The target is regulatory protein RecX from Desulfuromonadia.

Target sequence: MAREVDSSMHSRPERRRDPLSTALDILSRRDHSEAELARKLRSRGVDAGEIDRIVARLREFGYLDDRRVACRLAESALAQGKMVGARLRVELRRRGIPPELAEEALAQAAAGCDERALVGDLLARKFPGFDPAVADPREKRRVVGWFQRRGFGLSAILEALRCPVDE

Starting nanobody, numbered sequentially along its chain: QVQLVESGGGLVQAGGSLRLSCAASGSDLPPDIWGWYRQAPGKQRELVAAIIIPGRFNYADSVKGRFTLSRDNAKNTVYLQMNSLKPEDTAVYYCNVFDNTDYWGQGTQVTVSS

A model of the two together, with the target as the first chain:
Amino acid sequence: MAREVDSSMHSRPERRRDPLSTALDILSRRDHSEAELARKLRSRGVDAGEIDRIVARLREFGYLDDRRVACRLAESALAQGKMVGARLRVELRRRGIPPELAEEALAQAAAGCDERALVGDLLARKFPGFDPAVADPREKRRVVGWFQRRGFGLSAILEALRCPVDE
Amino acid sequence: QVQLVESGGGLVQAGGSLRLSCAASGSDLPPDIWGWYRQAPGKQRELVAAIIIPGRFNYADSVKGRFTLSRDNAKNTVYLQMNSLKPEDTAVYYCNVFDNTDYWGQGTQVTVSS
Repeated sequence: MAREVDSSMHSRPERRRDPLSTALDILSRRDHSEAELARKLRSRGVDAGEIDRIVARLREFGYLDDRRVACRLAESALAQGKMVGARLRVELRRRGIPPELAEEALAQAAAGCDERALVGDLLARKFPGFDPAVADPREKRRVVGWFQRRGFGLSAILEALRCPVDE
Repeated sequence: QVQLVESGGGLVQAGGSLRLSCAASGSDLPPDIWGWYRQAPGKQRELVAAIIIPGRFNYADSVKGRFTLSRDNAKNTVYLQMNSLKPEDTAVYYCNVFDNTDYWGQGTQVTVSS
């Protein structure tokens, strides 16, 4: 038997959340790209016209800044050692970053990253007791290979092993 | 409905300071998004400073380091401290609150003489 119940009898009106409050809640958890926020608002039933207005105003106020999101995500990923290169590019695109800004962020992060210093820091932590001045060639090859498998450039690896900054 | 009252405008010599205030009324909760805009004669209105939740501030490049925005939630008021004023800062300054729609104050004139 199909039960057609009077909606007034079992209605508990669902309060529709204010679209701006929804956007601010989303942004309070972390930064979002414009496309990422728009997608989340649409998935919550916000009208396209309202989304456009909210996104435009939040961009004007500085709550949305695709360049800032791209730069912070790239810097964080490098600092944590989580991802580099192609994997980071995929993540930036997943986060809705336009391709041009994604490439800019990758380039800026690479330029601001002292890859030699990163190798040196990881060397001290991962290979305690390794001394490039006295290590035999087999041990050096193992260490170089470890860094290469994680995406570090051979030039930066060799510089970190051959030319420590003394003064 | 939110009502905004600006105060603190006036005439000041270049290099001087002014402090603008914007008090909000007609809302049960302090507004979350505030902005100061300015409009010089014959020019488009431009954002000068805004509160970015949670507690960050955004400033136009032309005023960074000279203008400071602050908020007093107890008084439901925002302030714009304007230092090292230049003739280019001459404009009508408007307080704005965005709460799904825009609320604007009446504007306060700031005039910086050389």

All structures and binding outcomes here are predictions, with no affinity measurements behind them.

## Round 1: positions 52, 99 and 102

Is the nanobody carrying p.Ile52Pro, p.Asp99Ser and p.Asp102Gly predicted to outperform the starting design at binding?

No, it underperforms, and no reliable pose emerges. In the starting design, Ile52 in CDR2 rests against the target's Tyr63. In CDR3, Asp99 grazes the target's Leu20 and Asp102 forms a salt bridge with its Arg57. Glycine cannot make that bridge, and proline constrains the backbone, so either could contribute. The starting design remains the incumbent, the best so far.

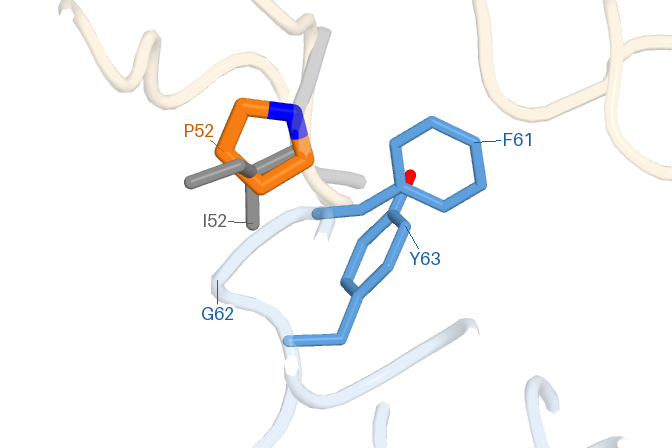
The p.Ile52Pro variant is laid onto the earlier pose near target Phe61, Gly62 and Tyr63, with the old side chain gray, the new one orange and target residues blue. Each close-up shows one of several predicted models, with close polar atoms joined by dashes; the text goes by what most predictions agree on, which may be fewer bonds.

## Round 2: position 54

What is the expected affinity change for the p.Pro54Asn variant?

None to speak of. Neither proline nor asparagine makes lasting contact with the target from this CDR2 position. The pose shifts and the binder's Ala50 loses its packing against target Phe61, at no evident net cost. The mutation is not kept.

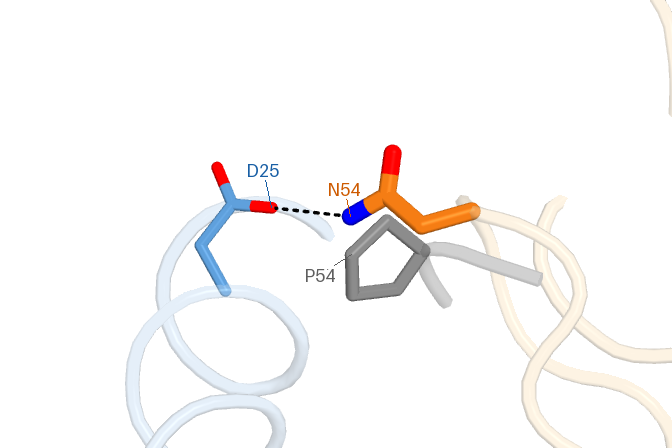
The p.Pro54Asn site is shown near target Asp25, with the old binder laid onto the new pose.

## Round 3: positions 35, 50 and 100

Do p.Gly35Val, p.Ala50Phe and p.Asn100Ile together reduce the binder's predicted affinity?

Yes, they reduce it, leaving no convincing pose. In the incumbent, Gly35 in CDR1 brushes target Phe61 and Ala50 in CDR2 packs against it, so larger side chains may crowd that ring. Isoleucine also lacks the amide with which Asn100 hydrogen-bonds to the backbone of target Leu20. These effects cannot be separated, and the incumbent stays.

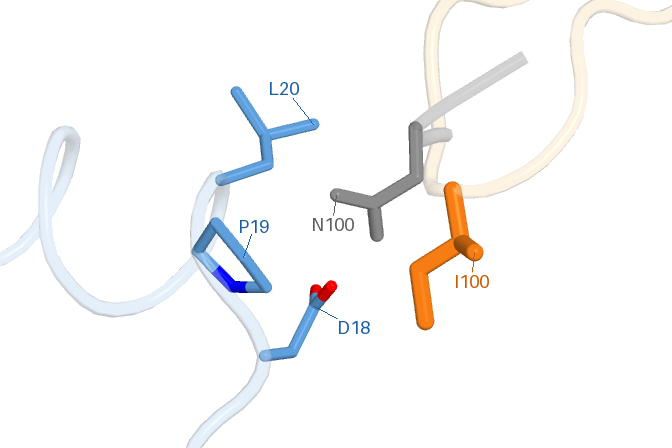
The p.Asn100Ile variant is laid onto the earlier pose beside target Asp18, Pro19 and Leu20.

## Round 4: positions 52, 53 and 100

Does the variant with p.Ile52Leu, p.Ile53Val and p.Asn100Lys outperform the incumbent in predicted binding?

No, it underperforms and cannot be placed with confidence. The CDR2 mutations are conservative, reshaping Ile52, which lies against target Tyr63, and shortening Ile53, which only skims it. Lysine replaces the short Asn100, hydrogen-bonded to the target's Leu20 backbone, with a long, charged chain. No mutation can be blamed individually, and none is kept.

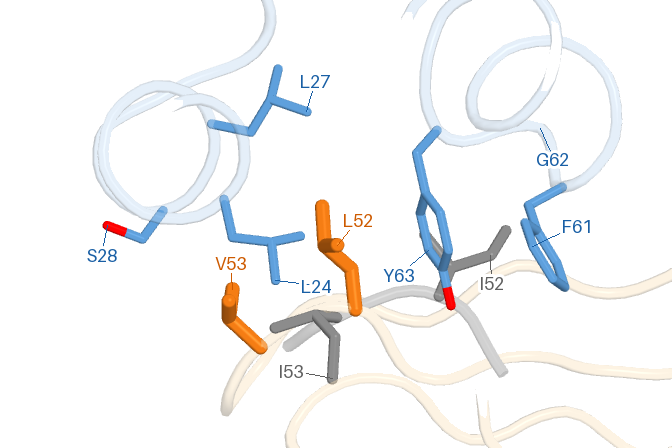
The p.Ile52Leu and p.Ile53Val sites are shown with target residues including Leu24, Phe61 and Tyr63.

## Round 5: position 102

What affinity change is expected from p.Asp102Tyr?

A decrease, with no dependable pose. This mutation alone removes the carboxylate that pairs with target Arg57. Tyrosine is bulky and uncharged, so the likely lesson is that this CDR3 position needs its negative charge. Asp102 stays.

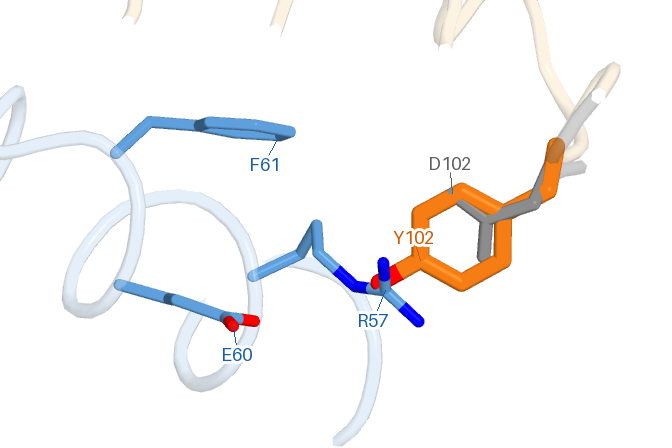
The p.Asp102Tyr variant is laid onto the earlier pose near target Arg57, Glu60 and Phe61.

## Round 6: positions 33, 98 and 100

Is the combination of p.Ile33Thr, p.Phe98Trp and p.Asn100Pro predicted to reduce affinity?

Yes, it reduces it, and the pose becomes uncertain. The binder's Ile33 and Phe98 both press on target Leu20 and Phe61, with Phe98 also lying against Arg57. Threonine offers this greasy patch less hydrophobic surface, and tryptophan may be too large for it. Proline also gives up the hydrogen bond of Asn100, though its share in the outcome is unknown. The incumbent holds.

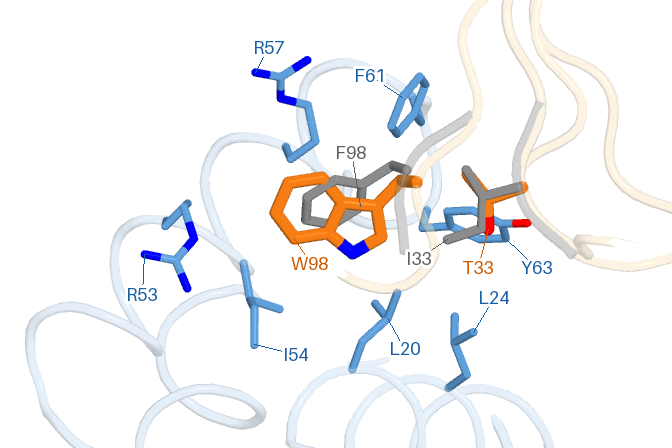
The variant with p.Phe98Trp and p.Ile33Thr is laid onto the earlier pose by target residues including Leu20, Arg57 and Phe61.

## Round 7: positions 57, 99 and 100

Are p.Phe57Ala, p.Asp99Gly and p.Asn100Pro expected to make a binder that outperforms the incumbent?

Yes, it outperforms, in a shifted pose. Where Asp99 only grazed target Leu20, Gly99 hydrogen-bonds through its backbone to target Arg53. Pro100 trades the bond to the Leu20 backbone for light contact with the target's Asp18 and Arg53, so that bond is evidently dispensable here. In CDR2, Ala57 just reaches target Tyr63, whereas the binder's Phe57 had no steady partner.

Flexible glycine beside rigid proline may let CDR3 turn its backbone toward the target, although no mutation is tested alone. The shift also brings the binder's Asp32 near the like-charged target Asp18. All three mutations enter the new incumbent.

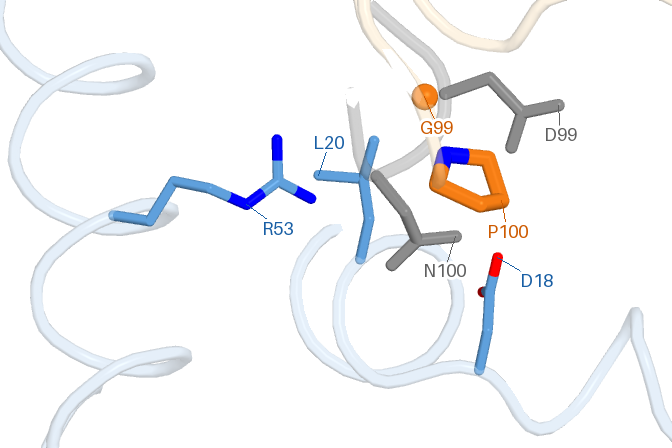
The p.Asn100Pro and p.Asp99Gly sites are shown near target Asp18, Leu20 and Arg53, with the old binder laid onto the new pose.

## Round 8: position 53

What is the expected affinity change for the p.Ile53Ser variant?

An increase. In the current pose, neither isoleucine nor serine at this CDR2 position touches the target consistently, so the contacts do not explain the gain. Ser53 is carried forward.

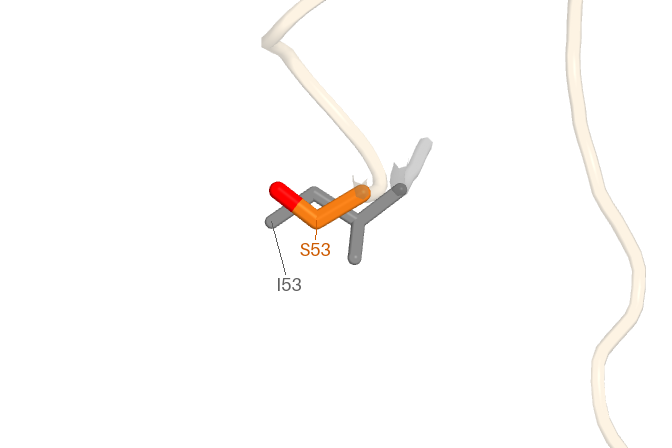
The p.Ile53Ser site is shown, with no target residue close enough to draw.

## Round 9: positions 33, 52 and 98

Do p.Ile33Phe, p.Ile52Thr and p.Phe98Ser reduce predicted affinity for the target?

Yes, they reduce it sharply, and no trustworthy pose remains. All three alter packing residues. In the incumbent, Ile33 sits against target Leu24 and Phe61, Ile52 against Leu24 and Tyr63, and Phe98 against Leu20, Arg53, Arg57 and Phe61. Serine could leave a hollow where the ring was, while phenylalanine at 33 could overfill its space. The set is dropped.

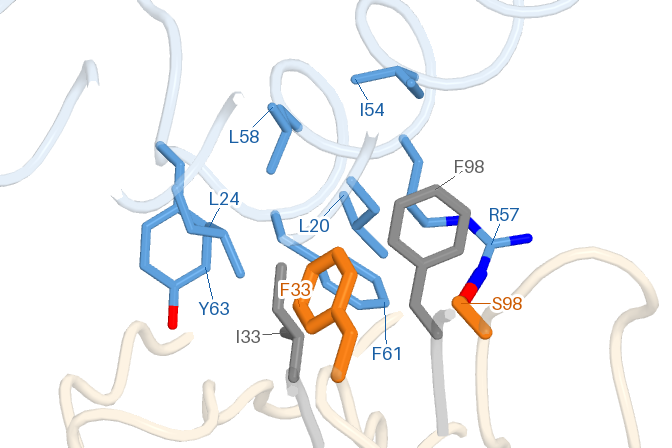
The p.Ile33Phe and p.Phe98Ser sites are shown with target residues including Leu20, Leu24, Arg57 and Phe61.

## Round 10: positions 50, 57 and 99

Is the variant with p.Ala50Gly, p.Ala57Pro and p.Gly99Asp predicted to outperform the incumbent?

No, it underperforms by a wide margin. The binder's Ala50 packs on target Phe61 and makes a backbone hydrogen bond to Tyr63, but Gly50 merely brushes Phe61. Pro57 loses alanine's light touch on Tyr63. Restoring Asp99 removes the backbone bond to target Arg53 and puts a negative charge near target Asp18, where repulsion is plausible.

Elsewhere, the binder's Asp32 and Ile33 lose packing on target Leu20 and Leu24 respectively, and Tyr37 loses a hydrogen bond to target Arg57. New packing by Leu47 on target Glu60 and Ile52 on target Phe61 apparently cannot compensate. The incumbent is unchanged.

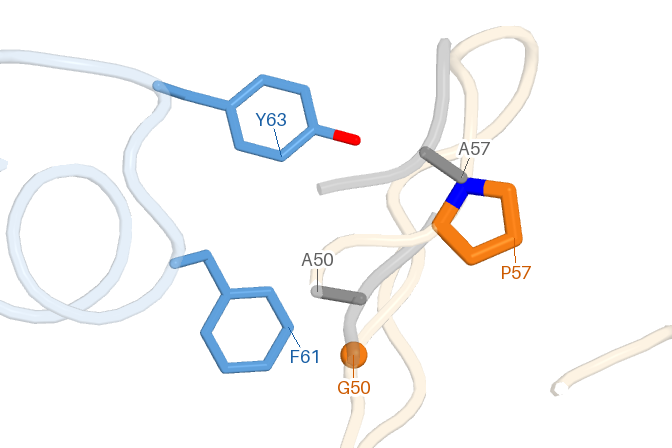
The p.Ala50Gly and p.Ala57Pro sites are shown beside target Phe61 and Tyr63.

## Round 11: position 98

What affinity change is expected from p.Phe98Ser alone?

A large decrease, with no credible pose. The binder's phenylalanine spans target Leu20, Phe61, Arg53 and Arg57, a surface that a small polar serine cannot cover. This loss could by itself account for round 9, which therefore says little about its other mutations. Phe98 stays.

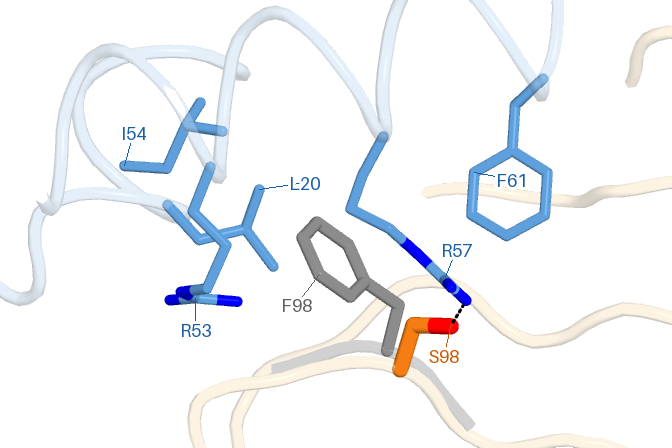
The p.Phe98Ser site is shown among target Leu20, Arg53, Ile54, Arg57 and Phe61.

## Round 12: positions 32, 51 and 102

Does combining p.Asp32Ser, p.Ile51Gln and p.Asp102Ile reduce the modelled affinity?

Yes, it reduces it greatly, and the binder finds no settled pose. Serine removes a negative charge near target Asp18, but Asp32 also packs against target Leu20. Ile51 has only a glancing contact with target Tyr63. Isoleucine at 102 cannot form the salt bridge to target Arg57, a likely contributor given round 5. None of these is kept.

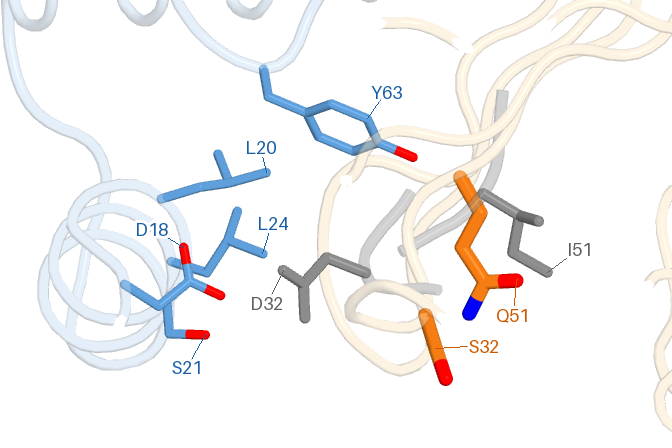
The variant with p.Asp32Ser and p.Ile51Gln is laid onto the earlier pose near target residues including Asp18, Leu20 and Tyr63.

## Round 13: position 52

Does the p.Ile52Asp variant outperform the incumbent in predicted binding?

Yes, it outperforms. Aspartate retains isoleucine's packing against target Leu24 and Tyr63 and adds a backbone hydrogen bond to Tyr63. The binder's Pro31 now meets target Ser21, and Ile33 reaches Tyr63. Meanwhile, the binder's Asp32 leaves both target Asp18 and Leu20, and Asn58 loses a hydrogen bond to the backbone of target Gly62.

No salt bridge appears, so the gain may reflect better seating of the loops more than the charge itself. Asp52 joins the incumbent.

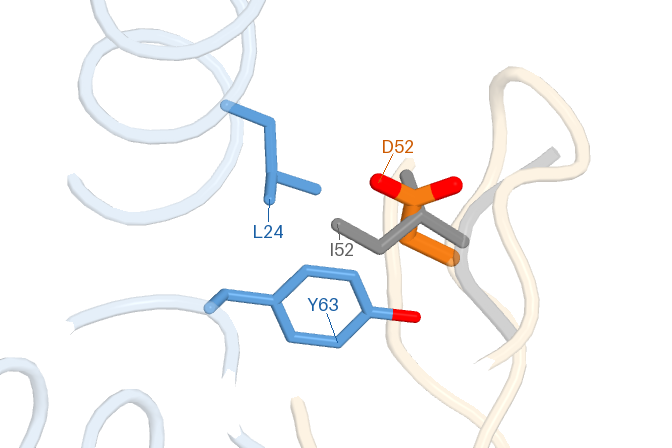
The p.Ile52Asp site is shown with target Leu24 and Tyr63.

## Round 14: positions 30, 31 and 54

What is the expected affinity change with p.Pro30Ser, p.Pro31Lys and p.Pro54Asn?

An increase. Position 30 in CDR1 has no lasting target contact before or after. Lys31 swaps proline's packing on target Ser21 for light contact with Leu20, Ser21 and Leu24. Asn54 now skims target Leu24 and Ser28, and the binder's Arg56 gains packing on target Tyr63.

Replacing the prolines may let the loops settle more comfortably. However, p.Pro54Asn alone made little difference in an earlier background, and no single mutation can take the credit. All three are carried forward.

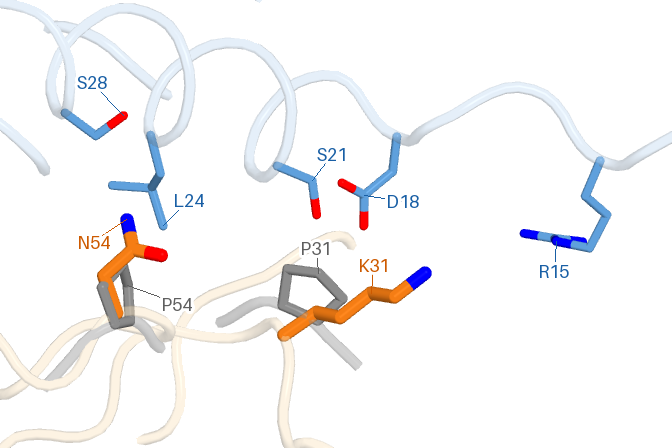
The p.Pro31Lys and p.Pro54Asn sites are shown with target residues including Ser21, Leu24 and Ser28.

## Round 15: position 101

Does p.Thr101Arg reduce the binder's predicted affinity?

No, it leaves it about as is. Neither threonine nor arginine engages the target steadily from this CDR3 position, so the added charge seems to find no partner. Thr101 stays.

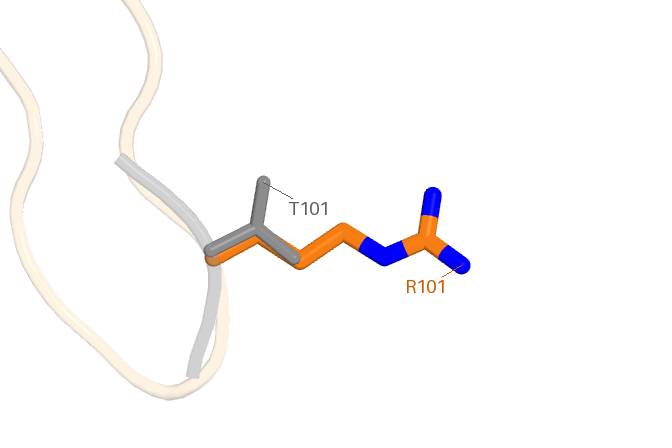
The p.Thr101Arg site is shown, with no target residue near enough to draw.

## The final design

The best design overall comes from round 14 and carries p.Pro30Ser, p.Pro31Lys, p.Ile52Asp, p.Ile53Ser, p.Pro54Asn, p.Phe57Ala, p.Asp99Gly and p.Asn100Pro. It is predicted to bind far better than the starting nanobody, with a confidently modelled interface.

Final sequence: QVQLVESGGGLVQAGGSLRLSCAASGSDLSKDIWGWYRQAPGKQRELVAAIDSNGRANYADSVKGRFTLSRDNAKNTVYLQMNSLKPEDTAVYYCNVFGPTDYWGQGTQVTVSS

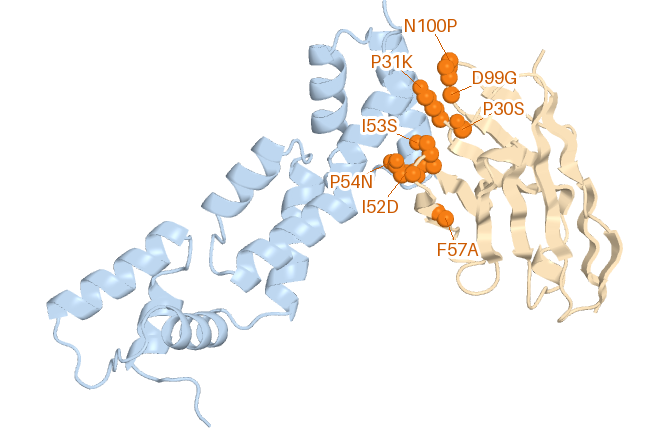
The final complex is shown with the target pale blue, the binder pale orange and side chains that differ from the start as orange spheres.

## What does RecX want from a binder?

The predictions favor hydrophobic cover for the target's helical Leu20, Leu24 and Phe61 and its loop residue Tyr63. The binder supplies this through aromatic Phe98 and aliphatic Ile33, with small Ala50 and framework Tyr37 and Leu47 also meeting Phe61.

Around that patch, they favor an acidic side chain at binder position 102 to pair with target Arg57, which also hydrogen-bonds to the binder's Tyr37 and Asn96. Aspartate is preferred over isoleucine at 52, where the binder's backbone bonds to target Tyr63, as it does at Ala50 and Arg56. Gly99, adopted alongside Pro100, offers its backbone to target Arg53.

The clearest things to avoid are shrinking Phe98 to a small polar residue and replacing the charge of Asp102. Added bulk at binder positions 35 and 50 and an acid at 99 also look unfavorable, though they are tested only in combinations. The binder's Asp32 ends up near target Asp18 again, and whether relieving that like-charge pairing would improve predicted binding remains open.